# Mutating a nanobody against a DUF192 domain-containing protein

The starting design was a nanobody (VHH) of 121 residues, modelled against a DUF192 domain-containing protein from Paracoccaceae. All structures and binding effects described here were computed, and none was measured.

Target sequence: MLCIERPEGPLRLSVEIADTEAERESGLMGRDHLDPGSGMIFVYPGPRTVAFWMHDTPLPLDMLFIDATGRILTIHPDARPYDETPIWSGGPIQYVLEIAGGQAAALGLAPGQRVLPLD

Starting nanobody: EVQLVESGGGLVKPGGSLRLSCAASGFTFSDYFMAWFRQAPGKEREFVSAISTDGRTFYVDSVKGRFTISRDNAKNSLYLQMNSLRAEDTAVYYCAAFPFRGWTSHADIYWGQGTLVTVSS

Predicted structure:
Amino acid sequence: MLCIERPEGPLRLSVEIADTEAERESGLMGRDHLDPGSGMIFVYPGPRTVAFWMHDTPLPLDMLFIDATGRILTIHPDARPYDETPIWSGGPIQYVLEIAGGQAAALGLAPGQRVLPLD
Amino acid sequence: EVQLVESGGGLVKPGGSLRLSCAASGFTFSDYFMAWFRQAPGKEREFVSAISTDGRTFYVDSVKGRFTISRDNAKNSLYLQMNSLRAEDTAVYYCAAFPFRGWTSHADIYWGQGTLVTVSS
Repeated sequence: MLCIERPEGPLRLSVEIADTEAERESGLMGRDHLDPGSGMIFVYPGPRTVAFWMHDTPLPLDMLFIDATGRILTIHPDARPYDETPIWSGGPIQYVLEIAGGQAAALGLAPGQRVLPLD
Repeated sequence: EVQLVESGGGLVKPGGSLRLSCAASGFTFSDYFMAWFRQAPGKEREFVSAISTDGRTFYVDSVKGRFTISRDNAKNSLYLQMNSLRAEDTAVYYCAAFPFRGWTSHADIYWGQGTLVTVSS
């Protein structure tokens, strides 16, 4: 579970964790379902600049690039299924949150908001 | 070690042309996406163009029809032919390598040092 601090109140998301190289390499490729309020958080061992693509990814996704302090640095909305155009992080990040396309806007998510772990 | 070295930047008048080159080493060049990014003074680095391992090309709208990306896998080299240059194309241009593989959803980005392109009367 993750918590995102928003002006209108904290938001809880149910996430799978990708924190090994193999898990991060797979990501959400081949998945055809992702429930609203669910997602995947990619966890890197240290800050780095990364690129994502939608190779073999049938779901539309919003990508939230999160810096080492847990703040949303940038949001890439509406990544199109199977679009191999690279999407880059815009700067060093340590976490990337992927959620269903359109959910970032629907949930009021914005750069600067803090992401916290919930157990 | 991954190394990317750009060249071909310089001063050119509006409407002119330049060809950028990027020499790559330290990885199997033919297996990786290659890209050009640029960063104008006071602006964030932005995507310009990419070319996949199988030769598919991608362009930001503002350069379509004016810029052509290409690669020579035998020479481990990436190119950007820039035609009909405009003042807004002034930036440092960076070669980037995306070691995407057919089984991965993301990759670290490796960057070159950049080459300056100035479009000015």

Numbering runs sequentially along each chain and follows no antibody scheme. The nanobody sat mainly on its third binding loop, CDR3, whose backbone hydrogen bonded to that of target T49, A51 and W53. Binder F33, F98 and F100 gathered around target P86, and framework F37 and W111 rested on target W88. In CDR2, R56 formed a salt bridge with target E84. Each mutant was made from, and compared with, the best nanobody so far, called the template.

Mutant 1. S105W replaced a CDR3 serine that lay against target M29 and hydrogen bonded to the backbone of R24, E25 and W53. Predicted binding stayed put. The tryptophan kept the bonds to E25 and W53, reached among target F42, F52, T57 and L61, and hydrogen bonded to E98. These added contacts brought no evident benefit, and the template was retained.

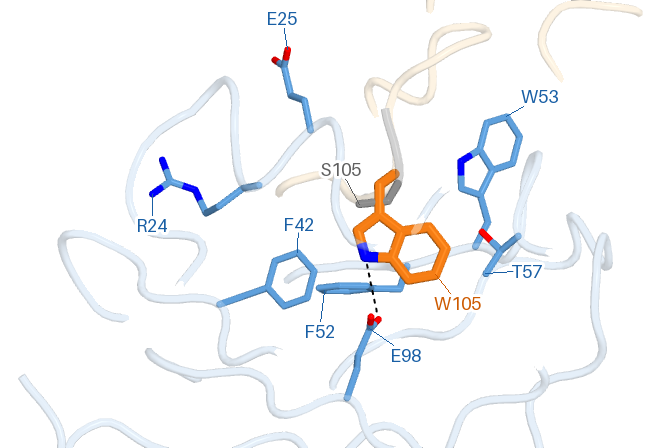
S105W is shown with target E25, F52, W53 and E98, with the old side chain gray, the new one orange and target residues blue. In every panel, a dashed line is a polar contact in that particular model; some don't hold up in repeat predictions, and the text doesn't count them.

Mutant 2. F98L+R101F+H106F altered CDR3, where F98 touched target P86, R101 grazed target W53, and H106 nestled among target R24, F42, Y44 and F52. The combination appeared to have no effect on predicted binding. The mutant could not be placed reliably, so it was unclear why giving up the histidine's hydrogen bond to Y44 was tolerated.

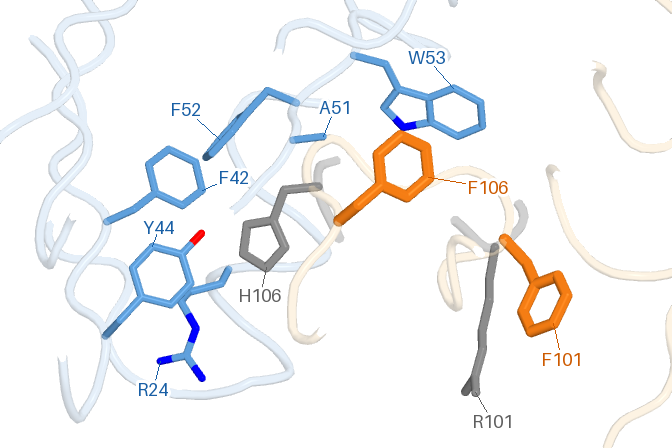
H106F and R101F are shown with target R24, Y44, F52 and W53.

Mutant 3. W103S+S105D+H106N changed the same serine and histidine, along with a CDR3 tryptophan that only brushed target E25 and M29. The prediction classed this mutant as affinity-neutral. No dependable structure emerged to show how the small polar replacements were accommodated.

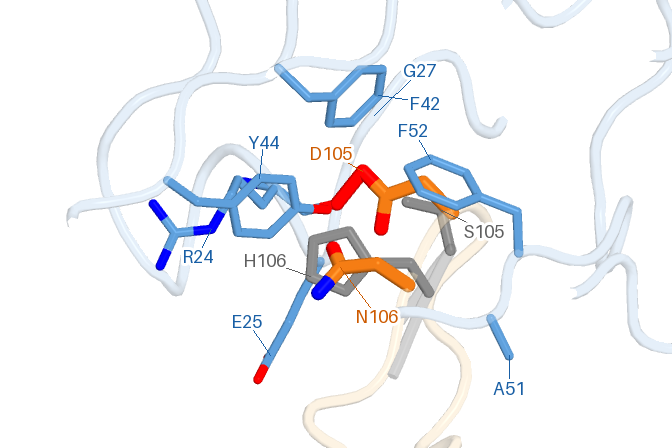
S105D and H106N are shown with target R24, E25, Y44 and F52.

Mutant 4. A107K lengthened a CDR3 residue whose backbone paired with that of target A51. Computed binding went down, and the mutation was dropped. The new arrangement was uncertain, but a long, positive side chain may have fitted poorly where the backbones ran close together near target R48.

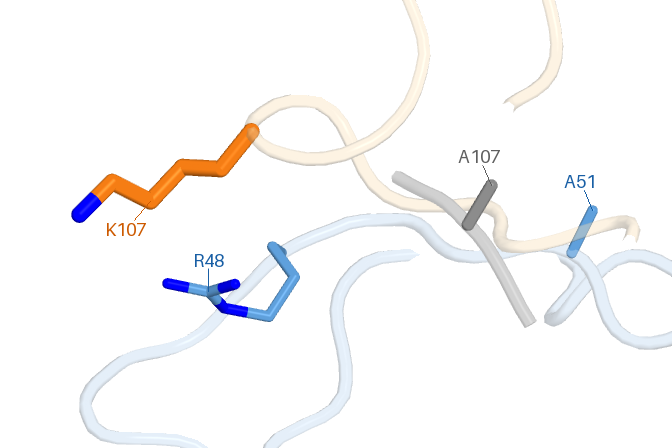
A107K, laid onto the template's pose, is shown with target R48 and A51.

Mutant 5. A50F+R101F+S105V put hydrophobic side chains at a CDR2 alanine skimming target P86, the arginine near target W53 and the serine bonded to the backbone of target R24. In the model, this appeared to impair binding. The complex was poorly defined, and the loss could not be assigned to any one mutation.

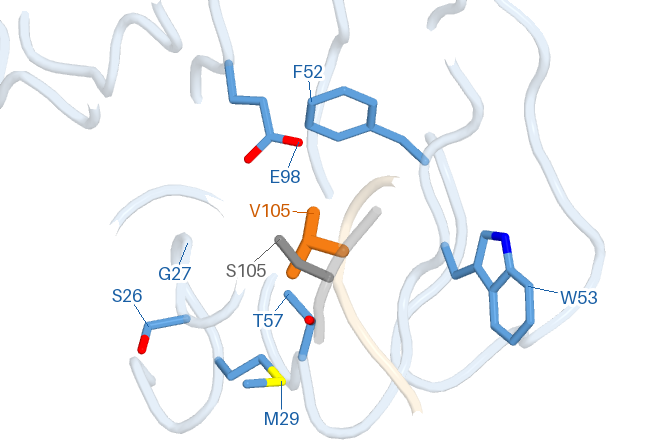
S105V is shown with target M29, F52, W53 and E98.

Mutant 6. T104A trimmed a CDR3 threonine that leaned on target E25 and made a backbone hydrogen bond to W53. It was predicted to be affinity-neutral. The alanine scarcely reached target W53 and H55, and binder G102 lost its bond to H55. Binder W103, however, settled against target M29 and H55, perhaps compensating.

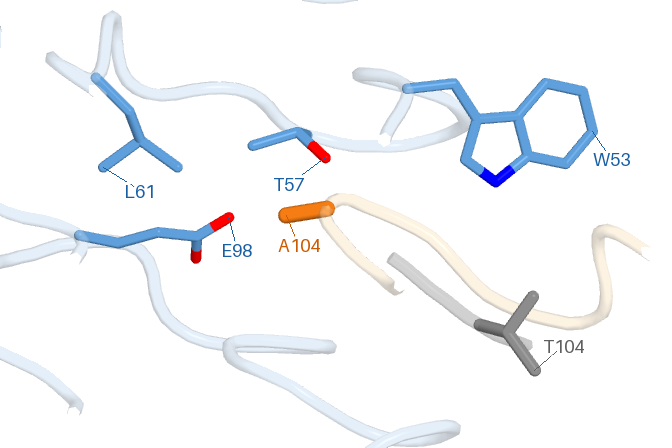
T104A is shown with target W53, T57, L61 and E98, with the template laid onto the mutant's pose.

Mutant 7. W103M exchanged the tryptophan loosely touching target E25 and M29 for a flexible hydrophobic side chain. Modelled binding held steady. The methionine's contacts could not be established, but the result suggested that the large ring had contributed little.

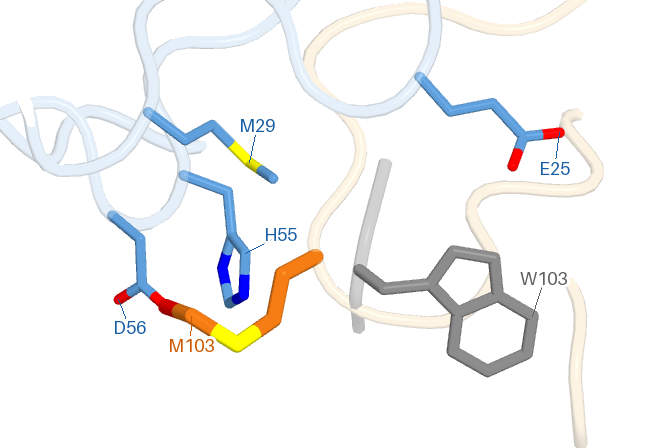
W103M is shown with target E25, M29, H55 and D56.

Mutant 8. F58T+F98L+G102Q changed a CDR2 ring lying on target E84 and T85, the CDR3 ring on target P86, and the glycine bonded to target H55. The set appeared to leave predicted binding unchanged. Binder T58 kept only a faint contact with T85, L98 leaned on target W88, and Q102 preserved the backbone bond. Binder H106 lost its hydrogen bond to target Y44. Neither phenylalanine seemed indispensable in this setting.

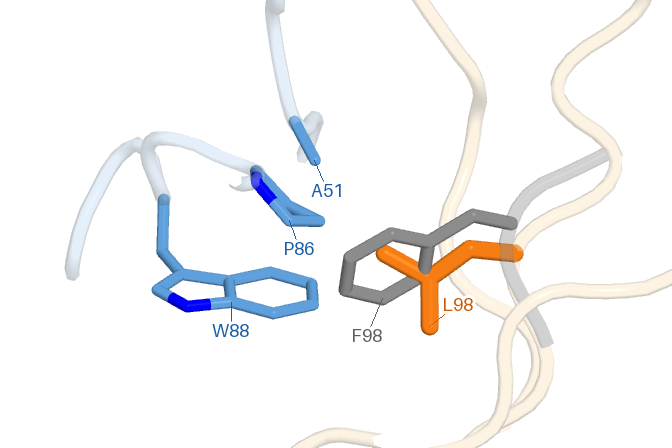
F98L is shown with target A51, P86 and W88.

Mutant 9. F100Y+W103L+D108T altered a CDR3 ring seated among target A51, F52, W53 and P86, the loosely held tryptophan, and an aspartate paired with target R48. The computed classification was affinity-reducing, with no trustworthy placement. Burying a hydroxyl or losing the salt bridge could have been responsible, though neither was tested alone.

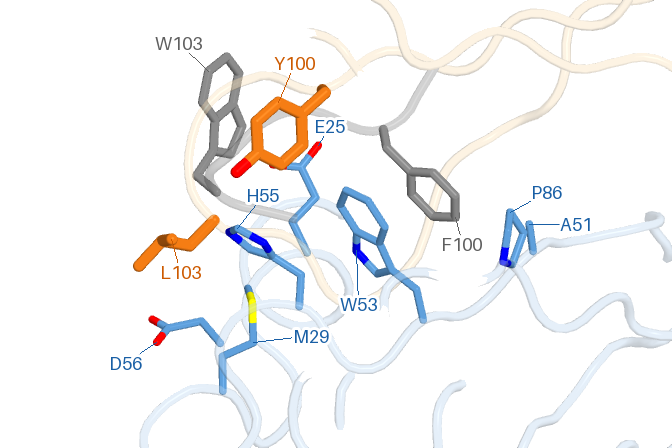
F100Y and W103L are shown with target M29, A51, W53 and P86.

Mutant 10. T104K placed a positive charge at the threonine that contacted target E25 and W53. Predicted binding stayed about where it was. The lysine only grazed those residues, and binder I109 lost its backbone bond to target T49 and its contact with A51. The charge formed no salt bridge, which may be why it added nothing.

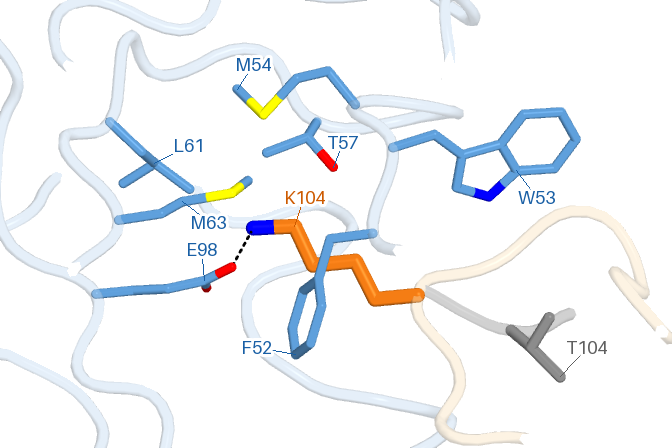
T104K is shown with target F52, W53, T57 and E98.

Mutant 11. W103R put arginine in place of the tryptophan at the edge of target E25 and M29. It appeared to improve predicted binding, and this mutant became the template. The pose shifted: R103 formed a salt bridge with target E98, hydrogen bonded to T57 and lay against M29. It also made the backbone pairing with target E25 and W53 originally made by binder S105. Binder G102 left target H55, T104 moved to where H106 had been, and framework F47 gained contact with target T85 and P86. Arginine probably anchored this new loop alignment by combining a long, packable stem with a charged tip.

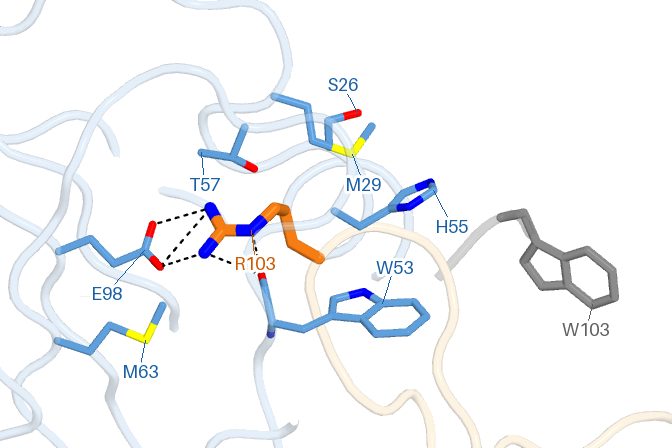
W103R is shown with target M29, W53, T57 and E98, with the earlier binder laid onto the mutant's pose.

Mutant 12. S52N+R103G+T104R changed a CDR2 serine with no steady partner, the arginine paired with target E98, and the threonine now touching target R24, Y44, A51 and F52. Predictions classed it as strongly affinity-reducing. No reliable pose was found. Removal of the R103 anchor was a plausible cause, and an arginine one position along apparently could not stand in for it.

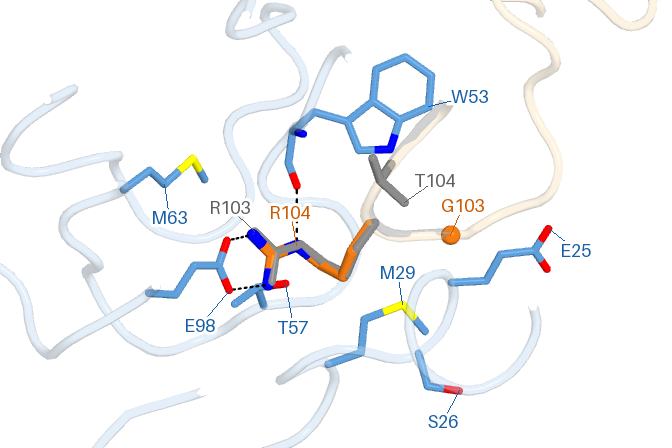
T104R and R103G are shown with target E25, W53, T57 and E98.

Mutant 13. R103Y changed only the arginine that engaged target M29, T57 and E98. Predicted binding fell. The tyrosine merely brushed target E25, M29 and H55, the loop regained contacts seen in the starting design, and binder R101 lost a salt bridge with target E21. Tyrosine thus behaved much like the original tryptophan, supporting the idea that arginine held the shifted alignment.

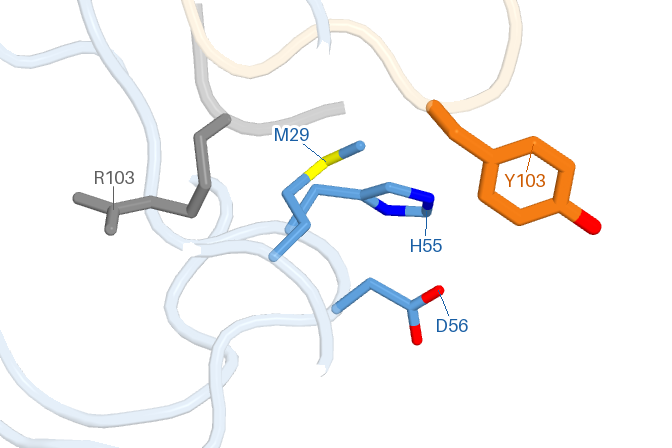
R103Y is shown with target M29, H55 and D56, with the template laid onto the mutant's pose.

Mutant 14. R101K+G102Y+D108R altered the arginine bridging target E21 and E25, the glycine whose backbone now bonded to target W53, and the aspartate left barely reaching target R48 and T49. Together they appeared to impair modelled binding severely. The structure was too uncertain to read. Tyrosine may have crowded the loop, lysine may have bridged the acids less well, or the new arginine may have been repelled by R48.

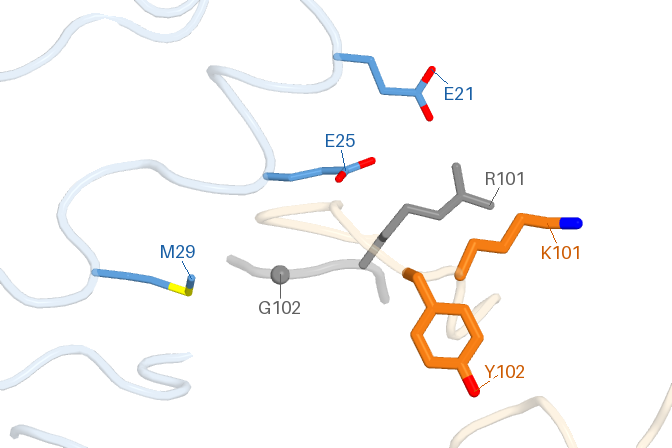
R101K and G102Y, laid onto the template's pose, are shown with target E21, E25 and M29.

Mutant 15. F33Y+R101S+T104I changed the CDR1 ring on target W53 and P86, the arginine at target E21 and E25, and the threonine hydrogen bonded to target Y44 and A51. This mutant was computed to be affinity-reducing. Y33 gained a hydrogen bond to target E84 but left P86. S101 still bonded to E25 but could make no salt bridges, and I104 kept packing contacts while losing the threonine's hydrogen bonds. Any of these losses could have mattered.

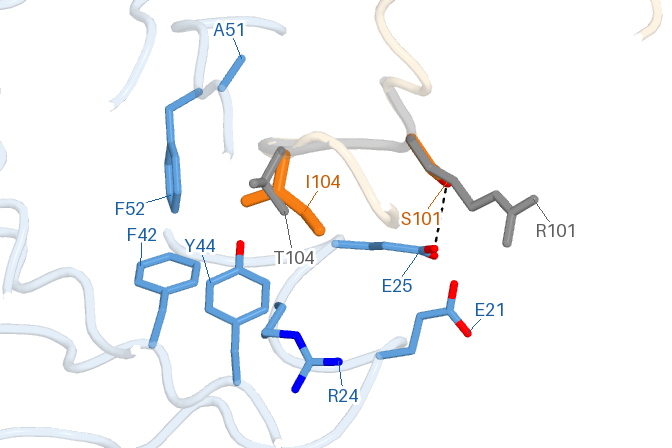
T104I and R101S are shown with target E21, R24, E25, Y44 and F52.

Mutant 16. F33L put a smaller, branched hydrophobic residue at the CDR1 position resting on target W53 and P86. Predicted binding went up sharply, and F33L joined W103R in the template. Leucine touched the same residues, so the contacts alone did not explain the gain. Its shape may have fitted between the tryptophan and proline better than a rigid ring did.

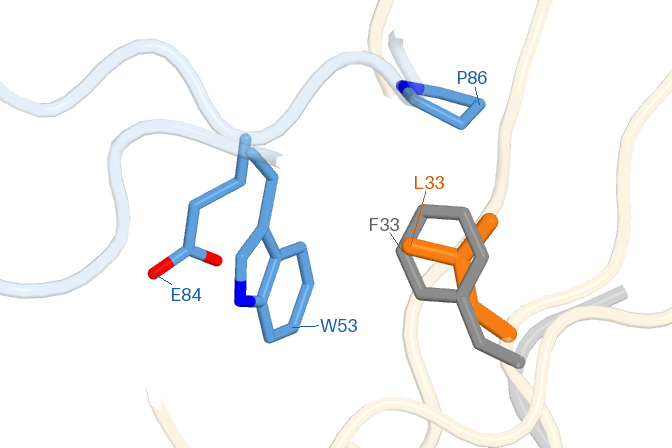
F33L is shown with target W53, E84 and P86.

Mutant 17. S52N+F58E+T104S changed the unengaged CDR2 serine, the CDR2 ring on target E84, and the threonine contacting target R24, Y44, A51 and F52. The set appeared to improve computed binding, and all three mutations entered the template. N52 lay against target W53 and hydrogen bonded to E84. E58 bonded to the backbone of E84 and touched target T85, though it sat near the like charge of target D83. S104 retained only its contact with F52. The new CDR2 hydrogen bonds may have outweighed the losses, but no mutation was isolated.

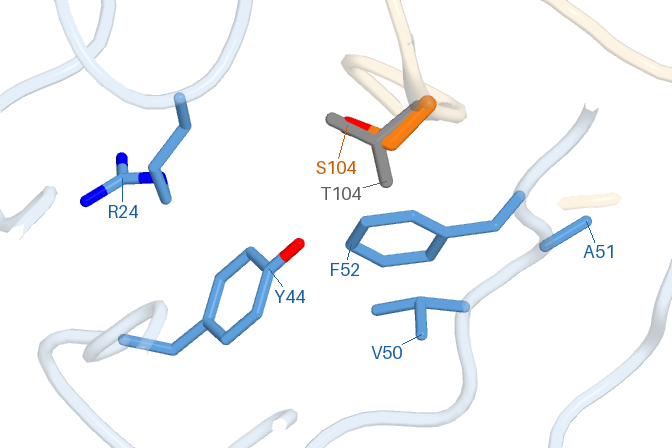
T104S is shown with target R24, Y44, A51 and F52.

Mutant 18. L33K introduced a charge at the leucine lying on target W53 and P86. It was predicted to be strongly affinity-reducing. Lysine kept P86 and hydrogen bonded to the backbone of target E84, but both it and binder N52 came away from W53. Binder F100 also left P86, and R101 lost its salt bridge with target E21. A charged group probably disturbed this hydrophobic cluster.

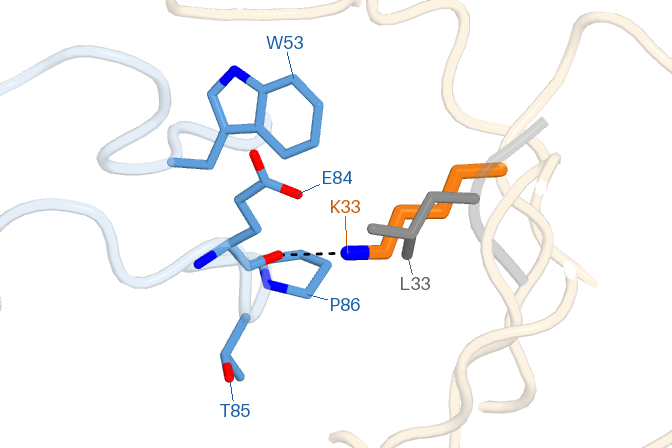
L33K is shown with target W53, E84, T85 and P86.

Mutant 19. D31N+L33K+H106N changed the same leucine on target W53 and P86, a CDR1 aspartate without a stable contact, and the histidine now only skimming target E21. Expected binding dropped steeply, and the template was kept. In a shifted pose, K33 touched W53 and P86 and formed a salt bridge with target E84, while N106 engaged target R24 and F52. Binder F100, however, lost target A51 and F52. Since L33K alone had also caused a large predicted loss, lysine was the likeliest cause, despite its salt bridge.

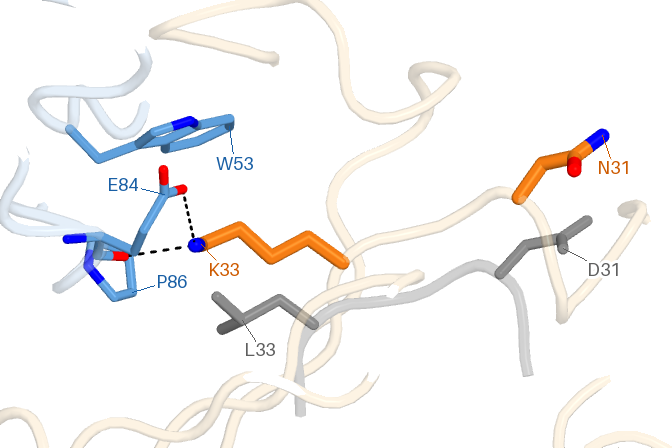
L33K and D31N are shown with target W53, E84 and P86.

The best design was mutant 17, which carried F33L+S52N+F58E+W103R+T104S relative to the start. It was predicted to bind far better than the starting nanobody, and its interface was modelled with confidence.

Final nanobody: EVQLVESGGGLVKPGGSLRLSCAASGFTFSDYLMAWFRQAPGKEREFVSAINTDGRTEYVDSVKGRFTISRDNAKNSLYLQMNSLRAEDTAVYYCAAFPFRGRSSHADIYWGQGTLVTVSS

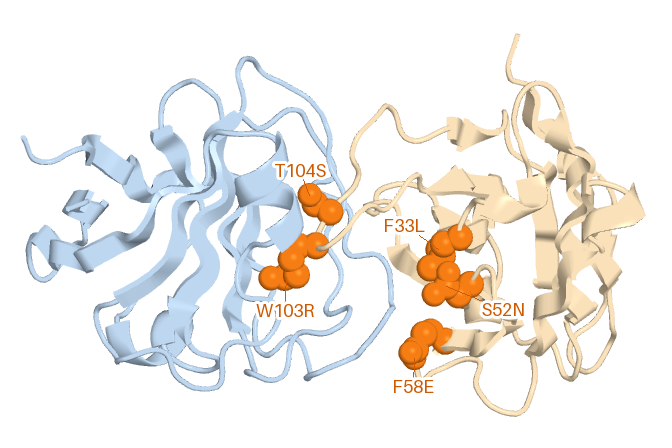
The whole final complex is shown with the target pale blue, the binder pale orange and the side chains that differ from the start as orange spheres.

For this target, the predictions favored a compact hydrophobic residue at binder position 33, against target W53 and P86, where leucine did far better than phenylalanine or lysine. They also favored arginine at position 103, reaching target T57 and E98 while its backbone paired with E25 and W53. Single mutations supported both preferences. Binder N52 and E58, which hydrogen bonded to target E84, were favored only as a set with S104.

The rest of the modelled interface rested on binder R101 beside target E21 and E25, on loop backbone bonds to target A51 and W53, and on hydrophobic binder residues F37, F47, F98, F100, I109 and W111 covering the patch around target A51, P86 and W88. The predictions argued against lysine at 33, an aromatic ring in place of R103 and, in the starting pose, lysine at 107. More tentatively, because the evidence came from combined mutations, they favored keeping F100, along with R101 and G102 once R103 was in place.